The target was the sulfur carrier protein ThiS from Vibrio, a small protein that delivers sulfur during thiamine biosynthesis. Its binding site ran along an exposed strand, through a loop and onto a short helix, mixing hydrophobic side chains with several glutamates. The binder was a 124-residue nanobody. All structures and binding changes described here were predicted by computation, and none was observed in an experiment.

Target sequence: MSDTEIRFNDKPLVLEKPTSVEQLVKEQELPETGFAIALNNKVLPRSKWADKQLEHGDSVNLFRAIAGG

Starting nanobody: QVQLVESGGGLVQAGDSLTLSCAASGRTSIIKNMGWFRQHPGKEREFVASIYLSIGVRYYADSVKGRFTISRDDVKNMVYLQMNSLKPEDTAVYYCAASLRGPLSTKPEDYDYWGQGTQVTVSS

Predicted structure:
Amino acid sequence: MSDTEIRFNDKPLVLEKPTSVEQLVKEQELPETGFAIALNNKVLPRSKWADKQLEHGDSVNLFRAIAGG
Amino acid sequence: QVQLVESGGGLVQAGDSLTLSCAASGRTSIIKNMGWFRQHPGKEREFVASIYLSIGVRYYADSVKGRFTISRDDVKNMVYLQMNSLKPEDTAVYYCAASLRGPLSTKPEDYDYWGQGTQVTVSS
């Protein structure tokens, strides 16, 4: 298995090497607060981002975490 | 500043393969993403493929996914576009582009440096 494919906000991304949720999110240059990450339709707490390795078929969605939005 | 030079374009037959190369020089350490765009006659530039240089994450336009592969050689500061199963509708000028920003983007305005373009013509 040479490639892992995931979806990030519905875009199909191909990973060359093991990549954590934290690594992917850091490349998005997001602010420190005000957003959340869902992995496979479940909110993934920020404390778990570094330990969660992306697997083939994973769906990652970024959304606002601020009430009223 | 960064300079990008494309090469490898040419005239090929439908079904053929072709590899484009992009040589980056200058302050290449500040580049975060590189990609390929193409411009069909009379159209705006459209996204083809891109890669995060830091972590090797790649993204492809739907029209080329499965046929084109973006790759890189960090030692040579090269990015490549392997184009397989070429079709006449792939005929375009292909541009290499580099972004100093982290998010992958399909929009030309999000890329800071551009090459001169290389013509690819696919005949039936």

Numbering is sequential along each chain, with no antibody scheme applied. Every residue named below with a number under 30 is the target's, and every higher one is the binder's.

At the start, the binder's CDR2 lay along the target strand, with V57 against L13 and L15, Y59 against K11, P12 and L13, and R58 pairing its backbone with V14. Y52, S54 and I55 met the helix around E27, while G102 and P103 of CDR3 reached Q28 and E29. Salt bridges joined binder K32, R58, K65 and R72 to target E29, D3, E5 and E16, respectively. This design served as the initial running best.

The first mutant, I51F with Y52R, had lower predicted affinity. Y52 had packed on target E27 and hydrogen-bonded to Q28, whereas I51 only grazed E16. Arginine might seem suited to an acidic patch, but no reliable binding geometry emerged, and the loss could not be assigned to either mutation.

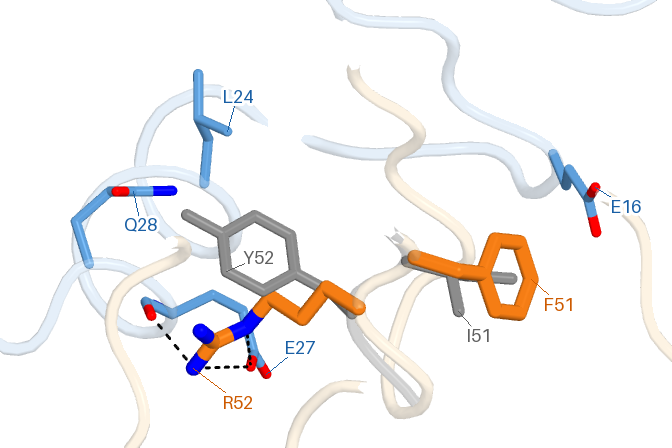
I51F and Y52R near target E16, L24, E27 and Q28, with old side chains in gray, new ones in orange and target residues in blue. In every panel, a dashed line is a polar contact in that particular model; the text follows the consensus of the predictions, so the two can differ.

Y52K with R58K also came out behind in the prediction. Lysine kept the charge at 58, where arginine had bridged to target D3 and packed on V14, and it replaced the ring at 52 with a flexible cation. The complex was too uncertain to show which contacts survived.

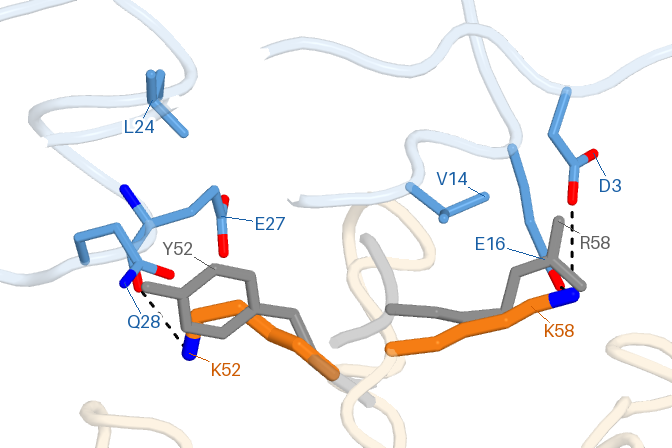
Y52K and R58K with target D3, V14, E16, L24, E27 and Q28.

Predicted affinity was lower for G56K with P103Y. G56 had sat lightly against target V14, L15 and E16, and P103 had packed on Q28 and E29. Both mutations added bulk and changed backbone preferences, which may have disturbed the loops, though there was no dependable model to check.

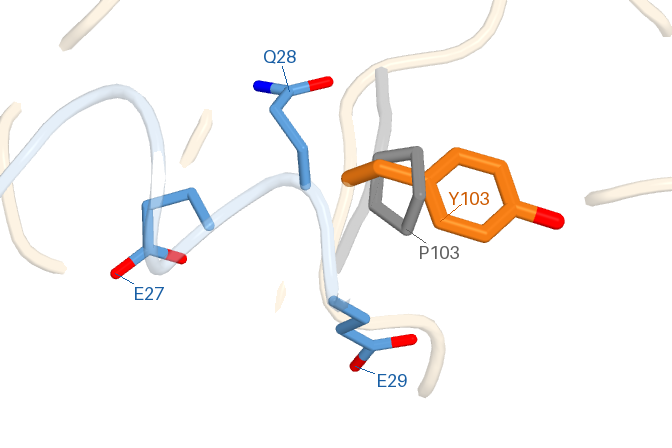
P103Y laid onto the earlier design's pose, beside target E27, Q28 and E29.

The I55V and P103L mutant fell behind in the prediction. Valine shortened a CDR2 side chain that had packed on target E27, and leucine removed the proline ring beside Q28 and E29. The binder could not be placed with confidence, so the value of the proline remained a suggestion.

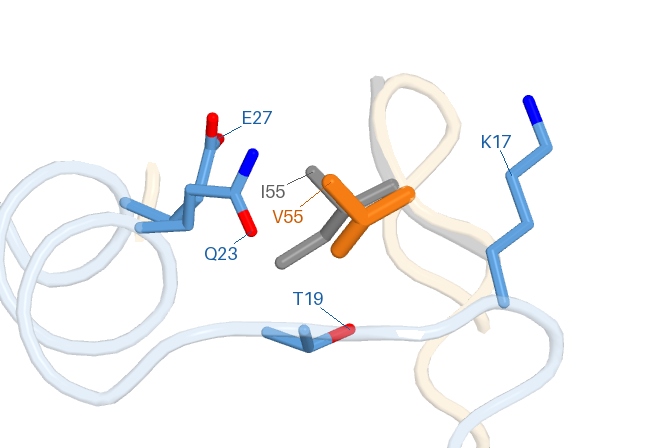
I55V with target K17, T19, Q23 and E27.

I51R with G102L lowered predicted affinity as well. The backbone of G102 had hydrogen-bonded to target E29, and a leucine could have crowded that approach. Position 51 usually faces into a nanobody's core, where arginine would be awkward. Either was plausible, since the new contacts were unresolved.

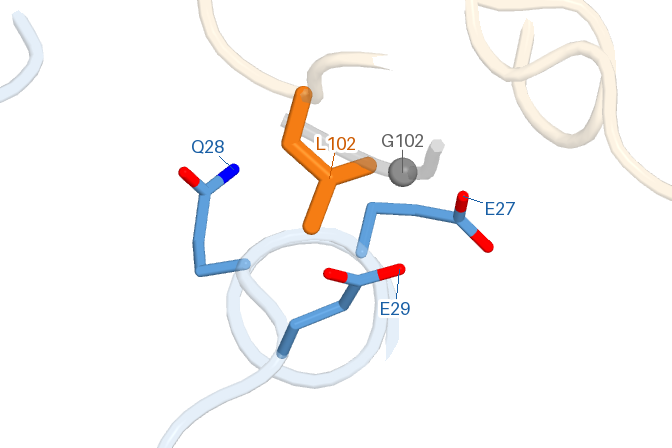
G102L near target E27, Q28 and E29.

Y52F with V57I left predicted affinity about the same. F52 still packed on target E27 but, lacking a hydroxyl, lost the hydrogen bond to Q28, and P103 also lost its packing there. I57 covered L13 and L15 as valine had. The tyrosine's hydrogen bond therefore looked dispensable, unless isoleucine made up for it. The starting design remained the running best.

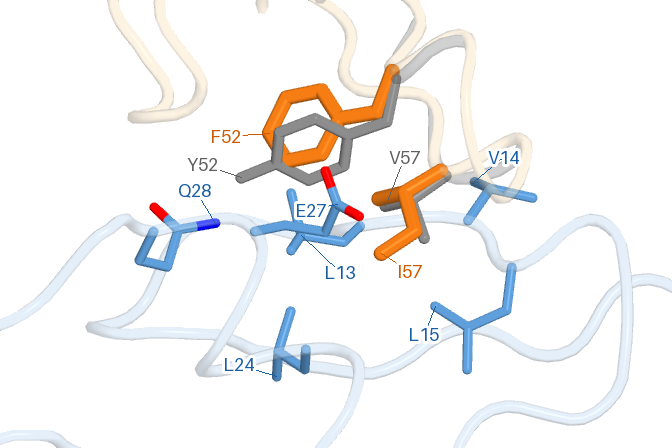
Y52F and V57I with target L13, V14, L15, L24, E27 and Q28.

In CDR3, R101H with L104I came out roughly level in the prediction. Residue 101 only brushed target E29 before and after, and residue 104 kept a faint contact with K11 while losing one with L13. Such marginal contacts offered little to gain or lose, and neither mutation was kept.

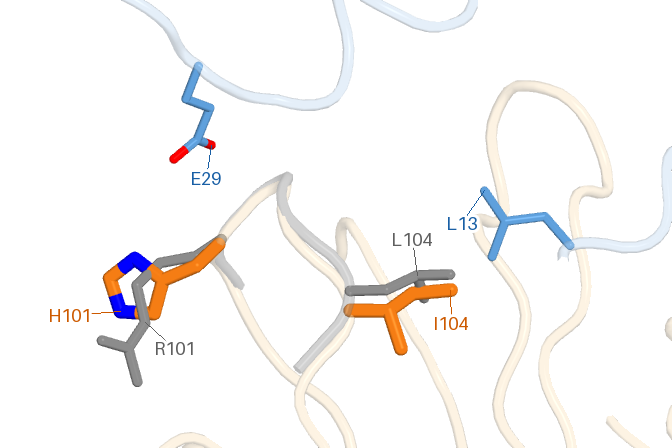
R101H and L104I near target L13 and E29.

For I51L with S54V, predicted affinity was lower. S54 had hydrogen-bonded to target E27, something a valine side chain cannot do. Leaving that carboxylate without its partner was a reasonable explanation, but the binding mode was uncertain and the leucine at 51 may have contributed.

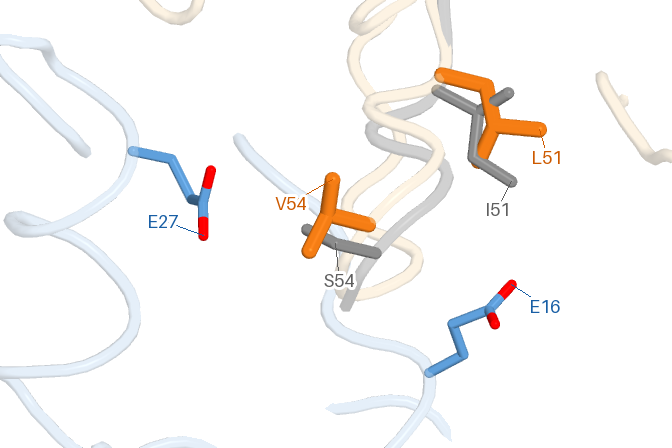
I51L and S54V with target E16 and E27.

N33S with Y52R came out behind in the prediction. N33, in CDR1, had no stable contact with the target, and the mutant gave no trustworthy complex. Every mutant with arginine or lysine at 52 had now lost ground, suggesting that a long cation fitted poorly beside E27 and Q28, although none was tested alone.

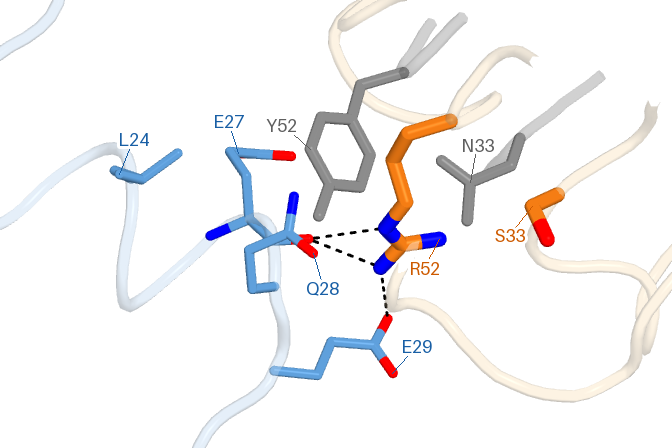
N33S and Y52R near target L24, E27, Q28 and E29.

S54R with T106E raised predicted affinity and became the running best. In place of serine's hydrogen bond, R54 both packed on target E27 and formed a salt bridge with it. E106, in CDR3, came within light contact of K11, where threonine had made no lasting contact. Both mutations brought opposite charges together. R54 made the clearer new interaction, but their shares of the gain were not separated.

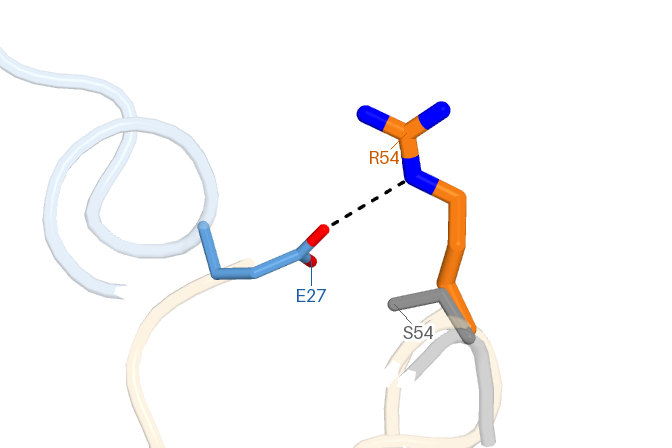
S54R beside target E27.

Built on that design, Y52H with R58I came out ahead in the prediction and was carried forward. H52 kept the packing on target E27 and hydrogen-bonded to its backbone, replacing the bond to Q28. R58 had already lost its bridge to D3, and I58 preserved both the backbone pairing and the packing with V14.

Elsewhere, G56 gained a backbone-to-backbone hydrogen bond with target E16, and further backbone hydrogen bonds linked R54 to K17 and G102 to Q28, while V57 lost its packing on L15. A smaller residue at 52 and a strand-favoring one at 58 may together have let CDR2 settle closer along the target strand.

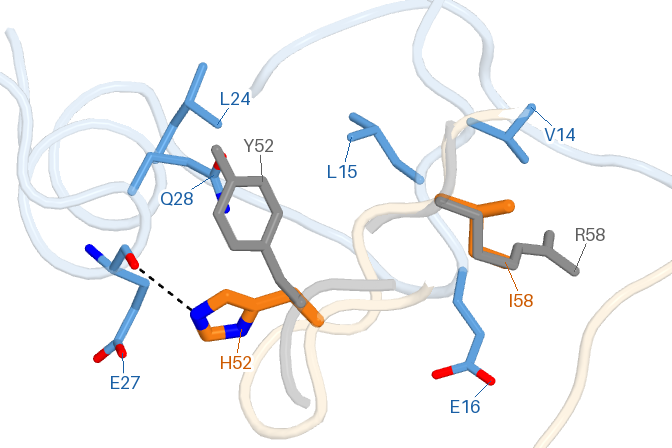
Y52H and R58I with target V14, L15, E16, L24, E27 and Q28.

R54D with R101N made predicted affinity much lower. R54 had held target E27 through packing and a salt bridge, and aspartate put a negative charge in its place. R101 had only skimmed E29, though its loss also removed positive charge. Repulsion from E27 was the likeliest cause, but no reliable structure confirmed it.

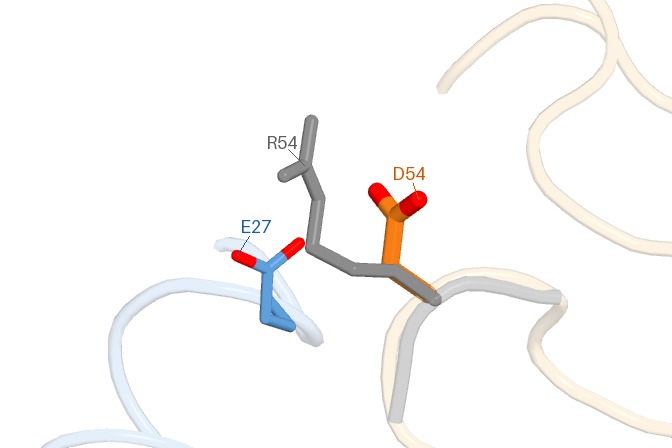
R54D laid onto the earlier design's pose, beside target E27.

The N33T and H52N mutant came out far ahead in the prediction and became the running best. N52 still packed on target E27 and hydrogen-bonded to that residue, where histidine had bonded to its backbone. I55 gained packing on Q23, while backbone hydrogen bonds from R54 to K17 and from G102 and L104 to Q28 disappeared. Residue 33 made no steady target contact in either form. A compact amide may have suited the helix better, or T33 may have helped shape the loops, but the contacts did not explain so large a gain.

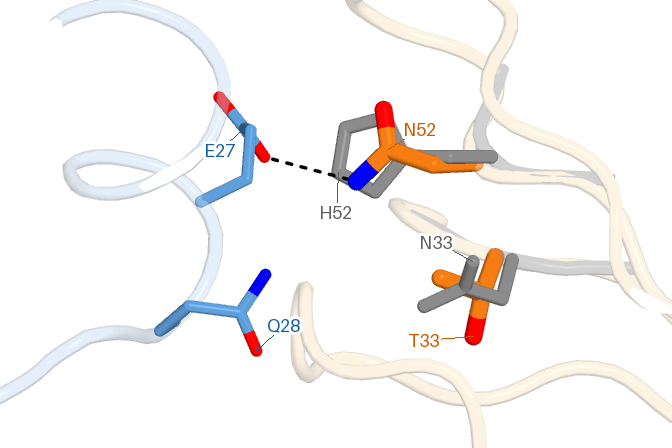
N33T and H52N near target E27 and Q28.

Predicted affinity was far lower with R101V and L104F. Leucine had scarcely reached target L13, whereas F104 packed on F8, K11 and L13 and made a backbone hydrogen bond to Q28. However, I55 lost Q23, and E106 lost the salt bridge it had by then formed with K11. V101 stayed marginal to E29 but lacked arginine's charge. The ring may have displaced more useful interactions than it added, though the valine could not be ruled out.

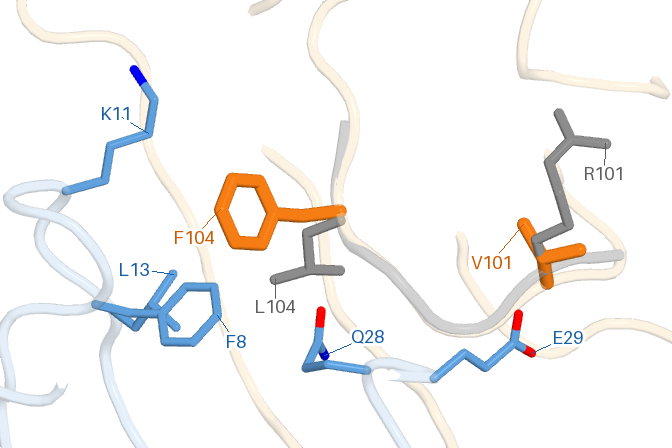
R101V and L104F with target F8, K11, L13, Q28 and E29.

K32H with G56R made essentially no difference to predicted affinity and was not kept. H32 gave up the salt bridge to target E29. R56 retained the backbone bond to E16, added a salt bridge to it and packed on E16 and K17, and I58 also gained packing on E16. Meanwhile, K65 lost its packing on P12, and R72 lost both its bridge to E16 and its unfavorable closeness to K17. Gains and losses apparently cancelled, with one arginine taking over from another.

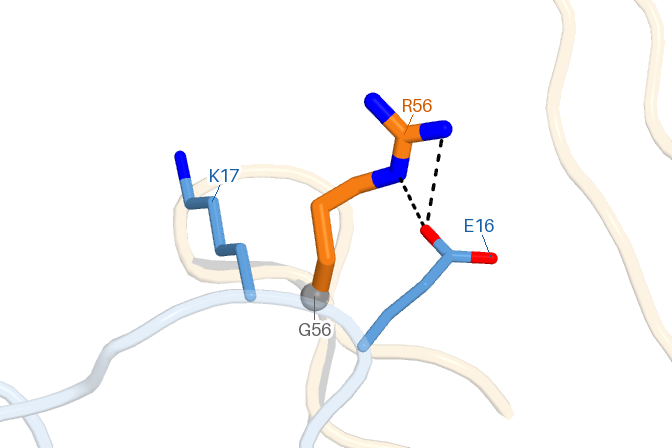
G56R with target E16 and K17.

I55L with I58L came out behind in the prediction. L55 packed on target Q23 and E27 as before, and L58 kept the backbone bond to V14 while adding packing on V14 and E16. These contacts did not account for the decline. Isoleucine's stronger preference for an extended backbone may have mattered.

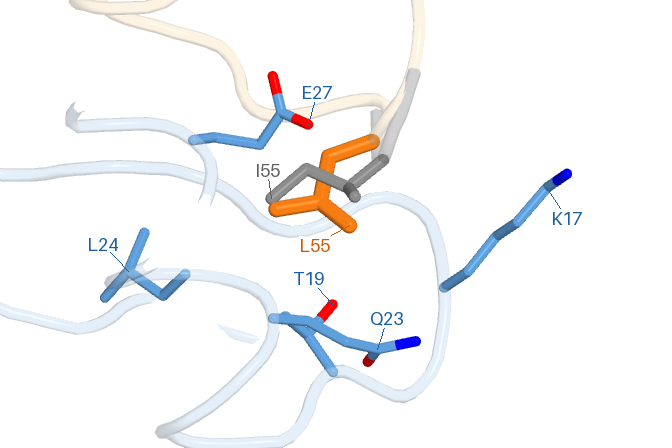
I55L with target K17, T19, Q23, L24 and E27.

G56K with L104Y gave much lower predicted affinity, and the complex was poorly defined. G56 had paired its backbone with target E16, and L104 had lain at the edge of L13. Since arginine had been accommodated at 56 and phenylalanine at 104 had accompanied a large loss, suspicion fell on the aromatic ring. Lysine at 56, however, had also appeared in an earlier losing mutant.

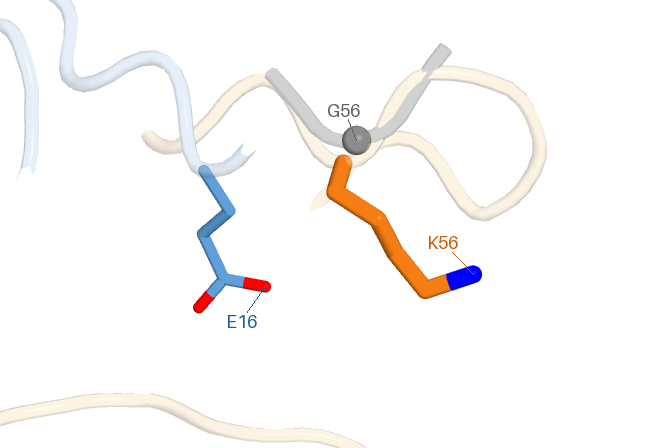
G56K beside target E16.

G56V with G102T fell far behind in the prediction. These glycines had made backbone hydrogen bonds to target E16 and E29, respectively. Side chains branched next to the backbone could have hindered the required loop shapes, but without a credible binding geometry neither mutation could be singled out.

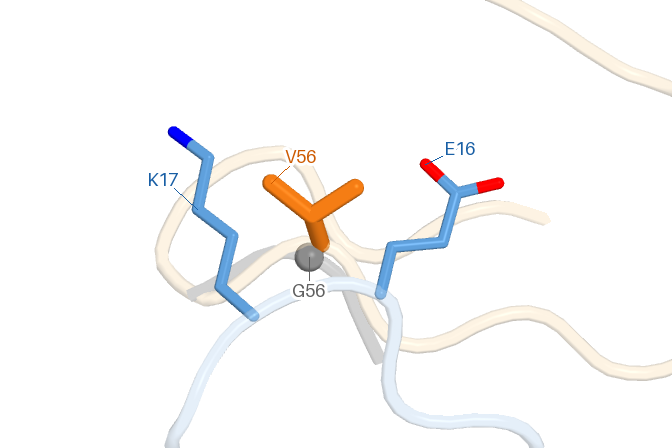
G56V near target E16 and K17.

The best design overall was the running best established by N33T and H52N. It differed from the start by N33T, Y52N, S54R, R58I and T106E, with much higher predicted affinity and a confidently modelled interface.

Final nanobody: QVQLVESGGGLVQAGDSLTLSCAASGRTSIIKTMGWFRQHPGKEREFVASINLRIGVIYYADSVKGRFTISRDDVKNMVYLQMNSLKPEDTAVYYCAASLRGPLSEKPEDYDYWGQGTQVTVSS

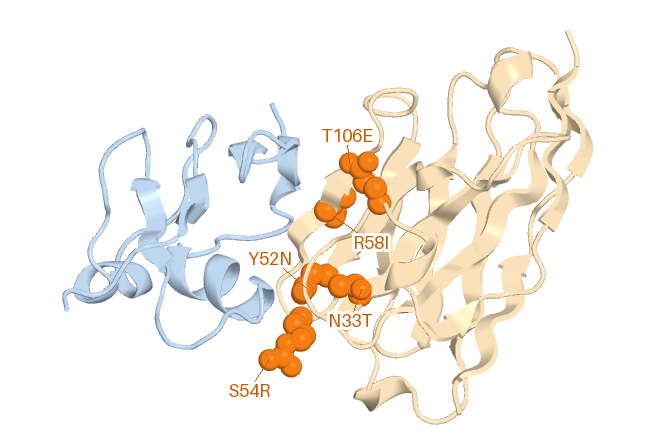
The whole final complex, with the target in pale blue, the binder in pale orange and side chains that differ from the start as orange spheres.

Taken together, the predictions favored a binder whose CDR2 gripped both the target's helix and its exposed strand. At the helix, E27 was best served by a compact hydrogen-bonding residue at 52, an arginine at 54 and an isoleucine at 55 that also reached Q23. Along the strand, they favored backbone pairing from G56 and I58 to E16 and V14, with V57, Y59 and Y60 covering the stretch from K11 to V14. G102 and P103 held the Q28 and E29 end. Around the rim, binder K32, K65, R72 and E106 supplied opposite charges for target E29, E5, E16 and K11.

The predictions disfavored mutants with long cations at 52, acidic or small hydrophobic residues at 54, aromatic rings at 104, leucines at 55 and 58, or replacements for I51, G102 or P103. Position 56 accommodated arginine, while mutants with lysine or valine there fell behind. Because every mutation was tested alongside another, these preferences were firmer for the pairs than for any single position.